# Fitting a two-helix minibinder to MecI

How can a small protein grip a surface that is both greasy and charged? This site on MecI, the methicillin resistance regulatory protein, mixes aromatic rings and methionines with glutamates. A binder has to cover the nonpolar parts without stranding a charge away from water.

The target sequence: MQKLTNKEEEIMHILWRLKKAFVKEIQAEITEEQPHYNTLSTIVRNLEEKGFVGHNAFGNTHQYYPVVTLEAYSKKYMNTAIDNYFNSSYKNMVSFFAKEEKISAAELREILAMIETSKEAI

The 63-residue starting binder: SDERKDEIRRIIRIMSHYREEVRRRFEEARRRGEEEEARRLERLLRILSLFIAALSPALESLQ

Folding the sequences together gives this model.
């Protein structure tokens, strides 16, 4: 999965919220440093080339939708944290919250399951 | 090391956005009276908050 630029990631979050949108609808959701229509359209097409979005055709206009779900995108970065940065820190914190009774056994099992499934990506 | 810190900050940002979306879905489920879904989402919010909190020590260890 290719790394997104900050603007590309912002657009993906808009699409994950809207579920499907035309470029004008995406543009309307950007309130800071709003790109011009043609610039935004190019960025969305780059996202499609990267495999992050698809489209439905409506005459000469495309309605875009996310192909990569927010859950899948977030899981990839959770896996990166687990593999590279998080291991002993994560275990120590989970142990602390379990000791303080701030996390149930069911919640702990869900966290451990997420860790286990993150390692099967290859 | 600045690259690794930037990556952890990016992961925190991504997880925080996901938590905010889950929070929105939780509030919607509550408004609709969907109690089982609301409980599931509330538990997911707690899990995401724990995960985000664990990343702060990882960031500090790179100092």
């Amino acid at each position: 999965m290719q790394k997104l630029t900050n603007k590309e990631e912002e657009i993906m979050h808009i699409l994950w919220r809207l579920k499907k949108a035309f470029v004008k609808e995406i543009q309307a959701e950007i309130t800071e440093e709003q790109p011009h229509y043609n610039t935004l359209s190019t960025i969305v097409r780059n996202l499609e080339e990267k495999g992050f979005v698809g489209h439905n055709a409506f005459g000469n206009t495309h309605q875009y939708y996310p192909v990569v779900t927010l859950e899948a995108y977030s899981k990839k970065y959770m896996n990166t944290a687990i593999d590279n940065y998080f291991n002993s820190s994560y275990k120590n914190m989970v142990s602390f919250f379990a000791k303080e009774e701030k996390i149930s056994a069911a919640e702990l099992r869900e966290i451990l399951a997420m860790i286990e499934t993150s390692k099967e990506a290859i | 090391s600045d690259e690794r810190k930037d990556e952890i900050r990016r992961i925190i940002r991504i997880m925080s956005h996901y938590r905010e979306e889950v929070r929105r879905r939780f509030e919607e489920a509550r408004r609709r009276g969907e109690e089982e879904e609301a409980r599931r989402l509330e538990r997911l919010l707690r899990i995401l908050s724990l995960f985000i909190a664990a990343l702060s020590p990882a960031l500090e260890s790179l100092q």

All structures here are computed, and every effect on binding is a judgment of a modelled interface, not a measurement. Each candidate is built on the best design so far and compared with it. Edits always refer to the binder.

## 1. Pro57Ala

Problem: Pro57, in helix 2, only grazes MecI's Ser89. Is the Pro57Ala variant or the starting design predicted to bind more tightly?

Solution: The variant, so the edit stays. Ala57 makes no steady contact, but binder Ala54 gains MecI's Phe97, while Arg25 loses its salt bridge to MecI's Glu71. Proline disrupts helical hydrogen bonding, so removing it probably steadies the helix.

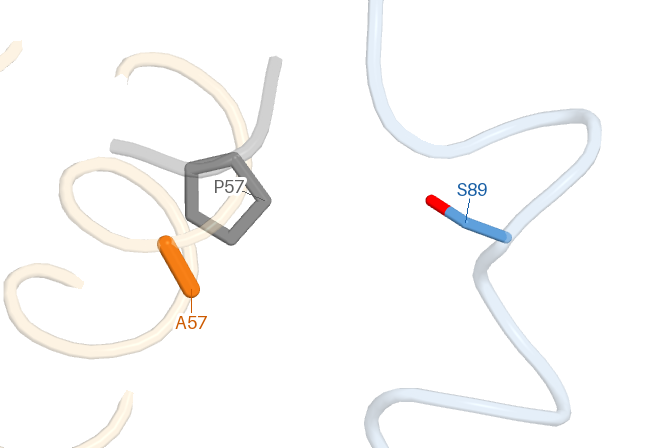
Pro57Ala beside MecI's Ser89, with the old side chain gray, the new one orange and target residues blue. Each close-up shows one of several predicted models, with close polar atoms joined by dashes; the description keeps to bonds found in a majority of the models.

## 2. Leu50Lys

Problem: Leu50, in helix 2, lies against MecI's Phe97, Lys102 and Ile103. Does Leu50Lys compromise predicted binding?

Solution: Yes, and it is dropped. The variant cannot be placed reliably, but a charge plausibly fits poorly among greasy groups and another lysine.

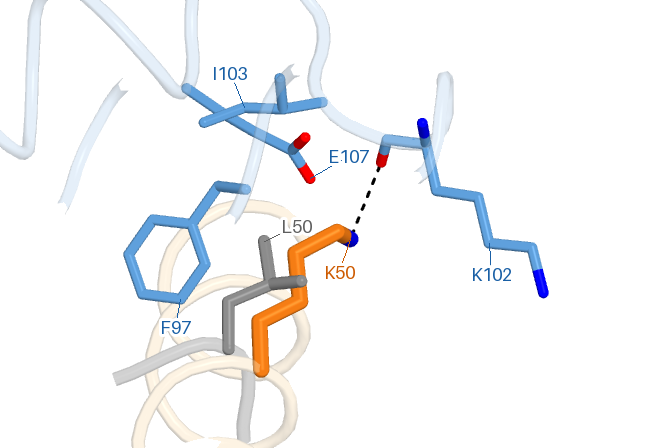
Leu50Lys with MecI's Phe97, Lys102, Ile103 and Glu107.

## 3. Arg4Gln/Glu7Ser/Ile14Ala

Problem: In helix 1, Arg4 and Glu7 touch MecI's Tyr85, Glu7 with a hydrogen bond, while Ile14 meets MecI's Tyr73 and Tyr77. Does Arg4Gln/Glu7Ser/Ile14Ala reduce predicted binding?

Solution: Yes, sharply, and it is discarded. No trustworthy pose emerges. Shorter side chains may leave the tyrosines uncovered, though no single edit can be blamed.

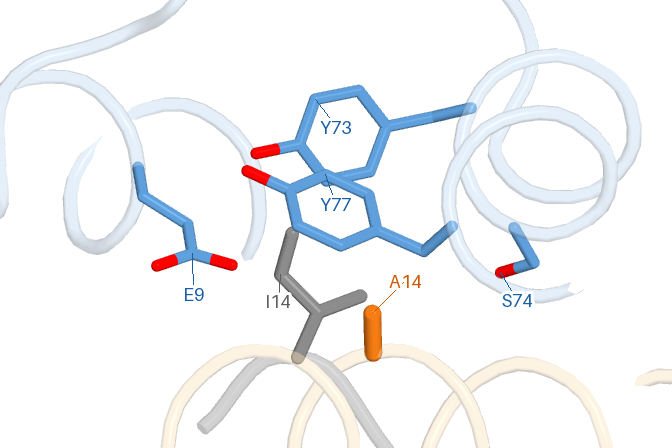
Ile14Ala with MecI's Glu9, Tyr73, Ser74 and Tyr77.

## 4. Ile47Phe

Problem: Ile47, in helix 2, rests on MecI's Ile111. Which should bind more tightly, Ile47Phe or the best design so far?

Solution: The prediction favors Ile47Phe, which carries forward. The ring keeps Ile111 and reaches MecI's Met78 and Ile115, apparently filling more of a hydrophobic hollow. Binder Met15 also gains MecI's Tyr77.

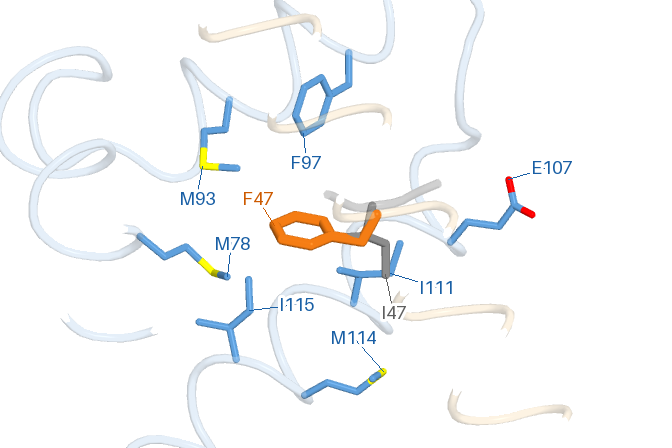
Ile47Phe amid MecI residues including Met78, Ile111 and Ile115.

## 5. Arg46Gly

Problem: Arg46, in helix 2, forms a salt bridge with MecI's Glu107. Does Arg46Gly compromise modelled binding?

Solution: Yes, severely, so arginine stays. The binder takes a different pose, with Gly46 just brushing MecI's Glu101. Besides removing the charge pair, flexible glycine may loosen the helix.

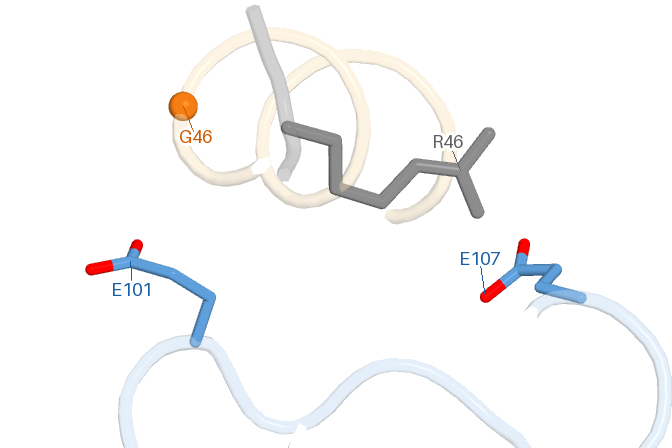
Arg46Gly with MecI's Glu101 and Glu107.

## 6. Leu48Val

Problem: Leu48, in helix 2, skims MecI's Met78. Does Leu48Val reduce predicted binding?

Solution: No, binding holds, but without a gain the edit is left behind. Val48 has no lasting contact. Binder Arg46 also loses its bridge to MecI's Glu107, suggesting that this pair is dispensable.

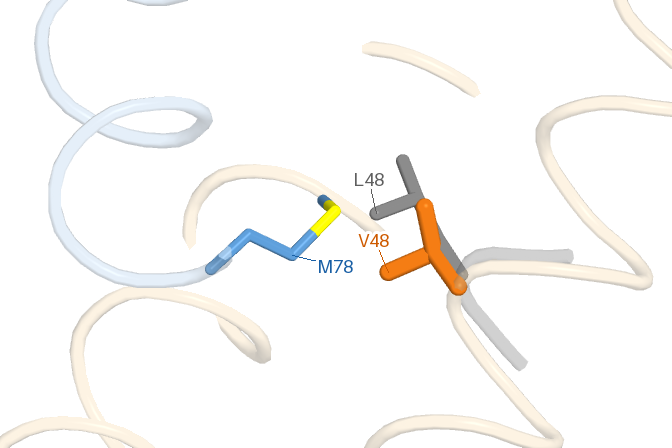
Leu48Val near MecI's Met78.

## 7. Phe47Leu

Problem: Phe47 touches MecI's Met78, Ile111 and Ile115. Is Phe47Leu or the best design so far expected to bind more tightly?

Solution: The best design so far, which keeps its ring. Leucine reaches MecI's Ile111 and Met114 but misses Met78 and Ile115. Like isoleucine, it seems too small to span the hollow.

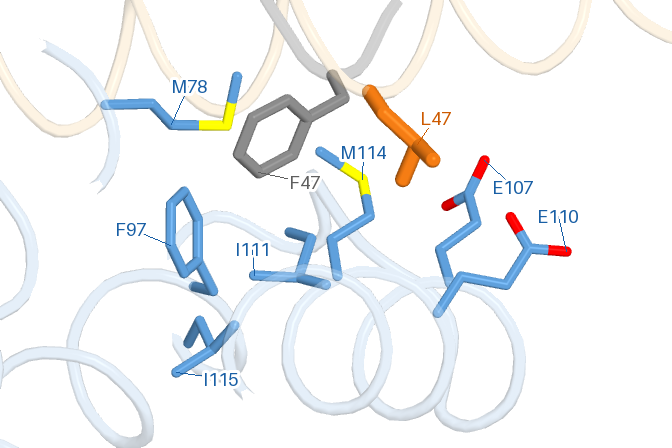
Phe47Leu with MecI residues including Met78, Ile111, Met114 and Ile115.

## 8. His17Asn

Problem: His17, in helix 1, packs against and hydrogen-bonds to MecI's His13. Does His17Asn compromise predicted binding?

Solution: No, it matches the best design so far, which stands. Asparagine keeps the packing without the hydrogen bond, so that bond probably contributes little.

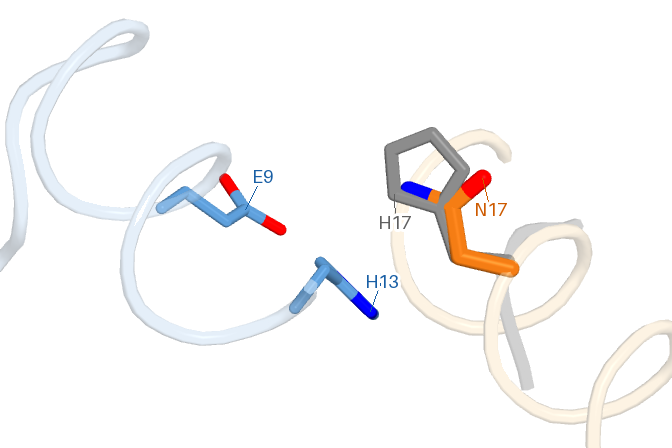
His17Asn with MecI's Glu9 and His13.

## 9. Ile14Glu

Problem: Ile14 nestles against MecI's Tyr73, Ser74 and Tyr77. Does Ile14Glu reduce computed binding?

Solution: Yes, greatly, and it is rejected. Glutamate still touches both tyrosines and hydrogen-bonds to MecI's His13, but sits close to MecI's Glu9. Repulsion and partial burial of the charge likely outweigh the new bond.

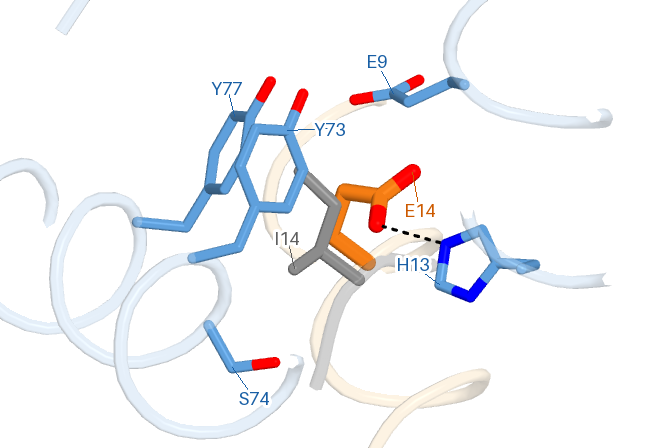
Ile14Glu with MecI's Glu9, His13, Tyr73, Ser74 and Tyr77.

## 10. Ala54Val

Problem: Ala54, in helix 2, contacts MecI's Phe86 and Phe96. Which is predicted to bind more tightly, Ala54Val or the best design so far?

Solution: Neither; they look equivalent, and alanine stays. Valine meets MecI's Phe86, Met93 and Phe97, while binder Leu50 trades MecI's Phe97 for Ile111. The added bulk seems merely to redistribute the packing.

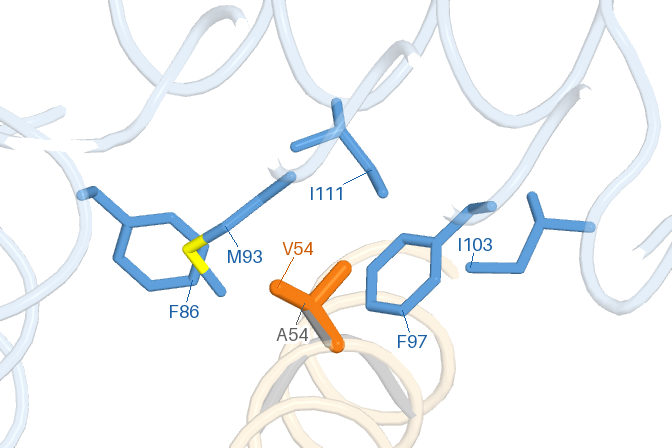
Ala54Val near MecI's Phe86, Met93 and Phe97, with the old binder laid onto the new pose.

## 11. Glu7Asp/Arg43Lys/Leu44Trp

Problem: Glu7 hydrogen-bonds to MecI's Tyr85. In helix 2, Arg43 grazes MecI's Glu110, Ile111 and Met114, and Leu44 leans on Met114. Does Glu7Asp/Arg43Lys/Leu44Trp compromise predicted binding?

Solution: No, it comes out level and is not adopted. Asp7 leaves Tyr85 to pair with MecI's Lys3, Lys43 pairs with MecI's Glu110, and Trp44 reaches MecI's Met78 and Ile122. Gains and losses may cancel.

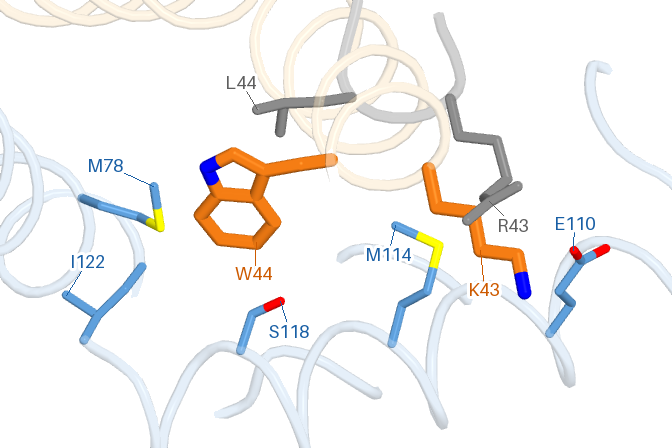
Leu44Trp and Arg43Lys with MecI's Met78, Glu110, Met114 and Ile122.

## 12. Met15Glu

Problem: Met15, in helix 1, lies across MecI's Ser74, Tyr77 and Met78. Does Met15Glu reduce predicted binding?

Solution: No, it increases it, and the edit is kept. Glutamate gives up Tyr77 but still packs against Ser74 and Met78, adding a hydrogen bond to Ser74. That hydroxyl may help accommodate a polar group here.

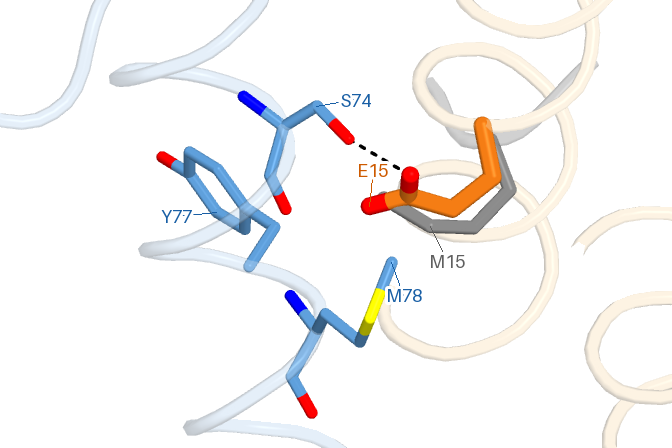
Met15Glu with MecI's Ser74, Tyr77 and Met78.

## 13. Arg4Lys/Glu15Ile/Phe47Gly

Problem: Arg4 touches MecI's Tyr85, Glu15 bonds to MecI's Ser74, and Phe47 contacts MecI's Met78, Phe97, Ile111 and Ile115. Does the model favor Arg4Lys/Glu15Ile/Phe47Gly or the best design so far?

Solution: The best design so far, by a wide margin, so nothing changes. Lys4 and Gly47 hardly reach the target, and Ile15 packs without the hydrogen bond. Losing the ring is a likely contributor, given candidate 7, but these edits are not separated.

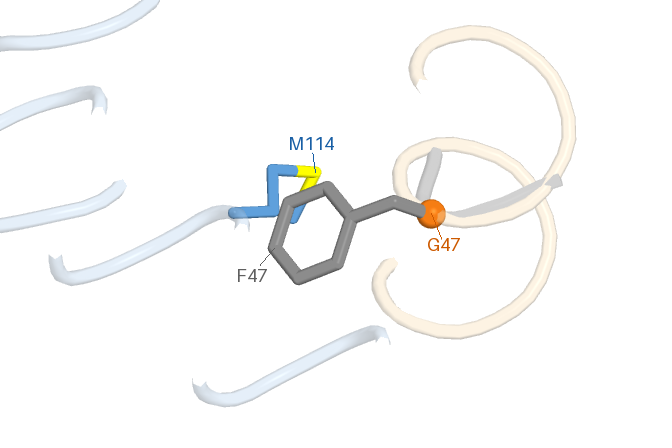
Phe47Gly near MecI's Met114, with the old binder laid onto the new pose.

## 14. Arg4Glu

Problem: Arg4 rests against MecI's Tyr85. Does reversing its charge with Arg4Glu compromise predicted binding?

Solution: No, it is a match, and arginine remains. Glu4 only brushes Tyr85, and binder Glu7 exchanges its Tyr85 hydrogen bond for a salt bridge to MecI's Lys3. This end of the helix appears adaptable.

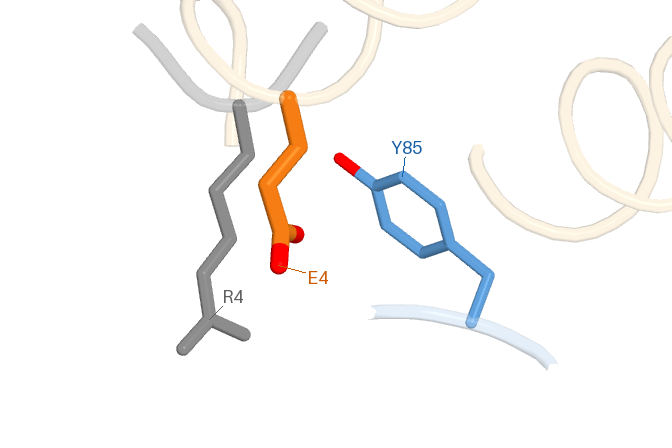
Arg4Glu beside MecI's Tyr85.

## 15. Leu45Val

Problem: Leu45, in helix 2, has no persistent target contact. Does Leu45Val reduce modelled binding?

Solution: No, binding holds, and the edit is set aside. Valine also stays off the target, which probably explains the tolerance, although binder Ala54 loses MecI's Phe96.

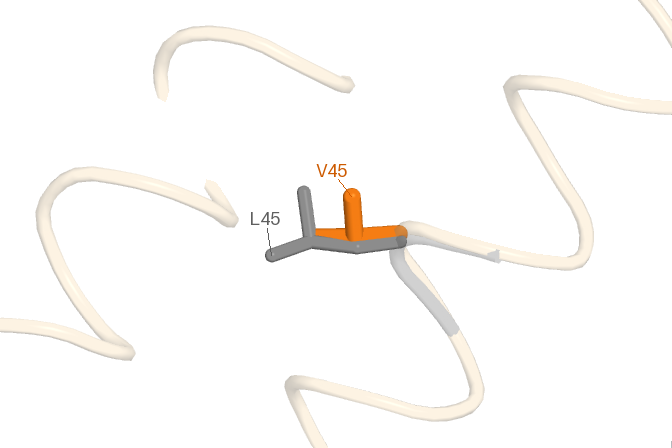
Leu45Val, with the old binder laid onto the new pose and no target residue close enough to draw.

## 16. Ile8Lys/Arg10Met/His17Gln

Problem: In helix 1, Ile8 touches MecI's Tyr85 and His17 touches MecI's His13. Arg10 pairs with MecI's Glu9 and hydrogen-bonds to its Tyr73, Tyr77 and Leu4 backbone. Which is predicted to bind more tightly, Ile8Lys/Arg10Met/His17Gln or the best design so far?

Solution: The best design so far, which is retained. Lys8 and Gln17 preserve their packing, but Met10 simply lies against MecI's Lys3 and Tyr77. The lost polar network is a plausible cause, though Arg10Met is never tested alone.

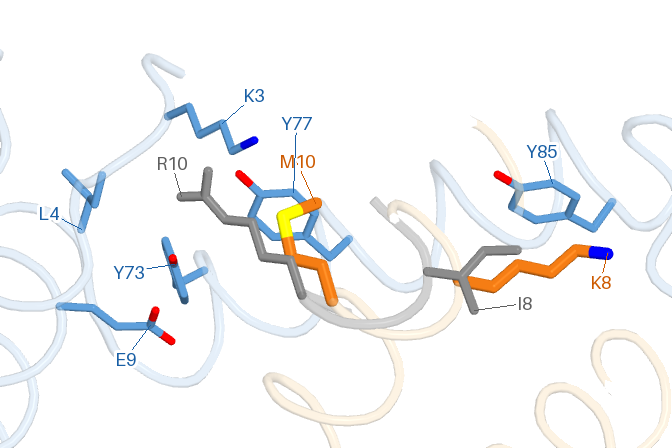
Arg10Met and Ile8Lys with MecI's Lys3, Leu4, Glu9, Tyr73, Tyr77 and Tyr85.

## 17. Glu21Asp

Problem: Glu21, in helix 1, contacts MecI's Leu70. Does Glu21Asp compromise predicted binding?

Solution: No, the two are comparable, and this candidate is not taken forward. Aspartate keeps both the charge and the contact, so the extra length seems unnecessary.

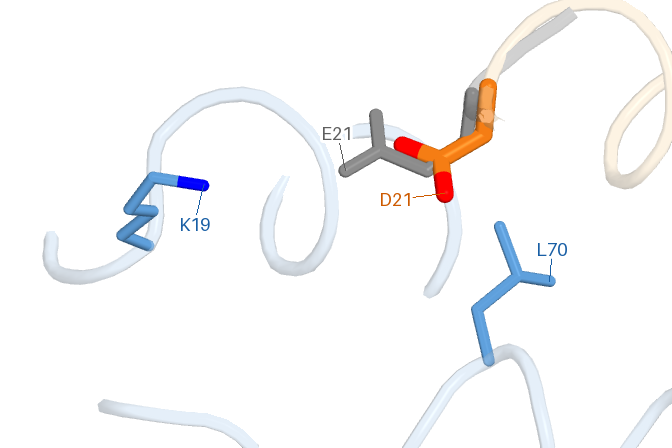
Glu21Asp with MecI's Lys19 and Leu70.

## 18. Glu21Asp/Ala58Leu/Glu60Arg

Problem: Glu21 touches MecI's Leu70, while Ala58 and Glu60, late in helix 2, make no steady contact. Does Glu21Asp/Ala58Leu/Glu60Arg reduce predicted binding?

Solution: No, it increases it, and all three edits carry forward. Asp21 keeps Leu70, Leu58 reaches MecI's Tyr85, Phe86 and Phe96, and Arg60 forms a salt bridge with MecI's Glu101. Binder Phe47 trades MecI's Ile111 for Tyr90 and Ile122. Since Glu21Asp alone is neutral, the gain probably comes from one or both of the others.

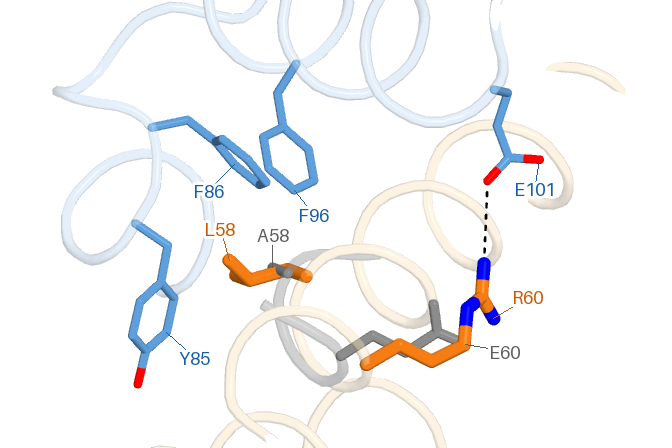
Ala58Leu and Glu60Arg with MecI's Tyr85, Phe86, Phe96 and Glu101, the old binder laid onto the new pose.

## 19. Leu48Met

Problem: Leu48 makes only glancing contact with MecI's Met78. Is Leu48Met or the best design so far expected to bind more tightly?

Solution: Neither, so leucine stays. Met48 packs against Met78, and binder Glu15 gains a hydrogen bond to that residue's backbone. These added contacts bring no evident benefit, for reasons the structure leaves unclear.

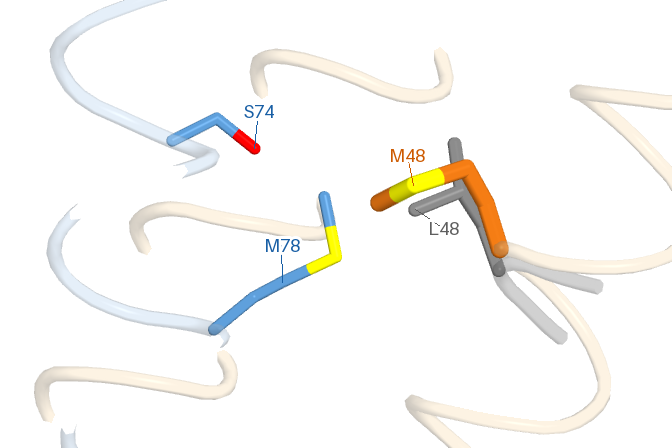
Leu48Met with MecI's Ser74 and Met78.

## What MecI wants from a binder

The best design overall is candidate 18, carrying Met15Glu/Glu21Asp/Ile47Phe/Pro57Ala/Ala58Leu/Glu60Arg. Its interface is confidently modelled, and it is predicted to bind far better than the starting design.

The final sequence: SDERKDEIRRIIRIESHYREDVRRRFEEARRRGEEEEARRLERLLRFLSLFIAALSALLRSLQ

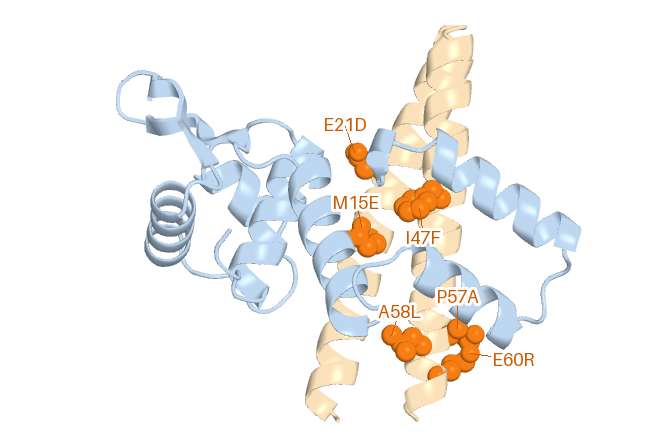
The final complex, with MecI pale blue, the binder pale orange and side chains that differ from the start as orange spheres.

On helix 1, the predictions favor nonpolar Ile14 against MecI's Tyr73 and Tyr77, and probably Arg10 bonding to those tyrosines and MecI's Glu9. Glutamate beats methionine at binder position 15, although its hydrogen bond to MecI's Ser74 is absent from the final model.

On helix 2, they favor a large aromatic at 47 and leucine at 50, which join Phe51 against MecI's methionine-rich hydrophobic surface. They also favor, as a pair, Leu58 among MecI's aromatic rings and Arg60 beside its Glu101. Binder positions 4, 17, 21, 45, 48 and 54 tolerate the single edits tried.

The changes to avoid, by these predictions, are an acid at 14, lysine at 50, a smaller side chain at 47, glycine at 46 and proline at 57.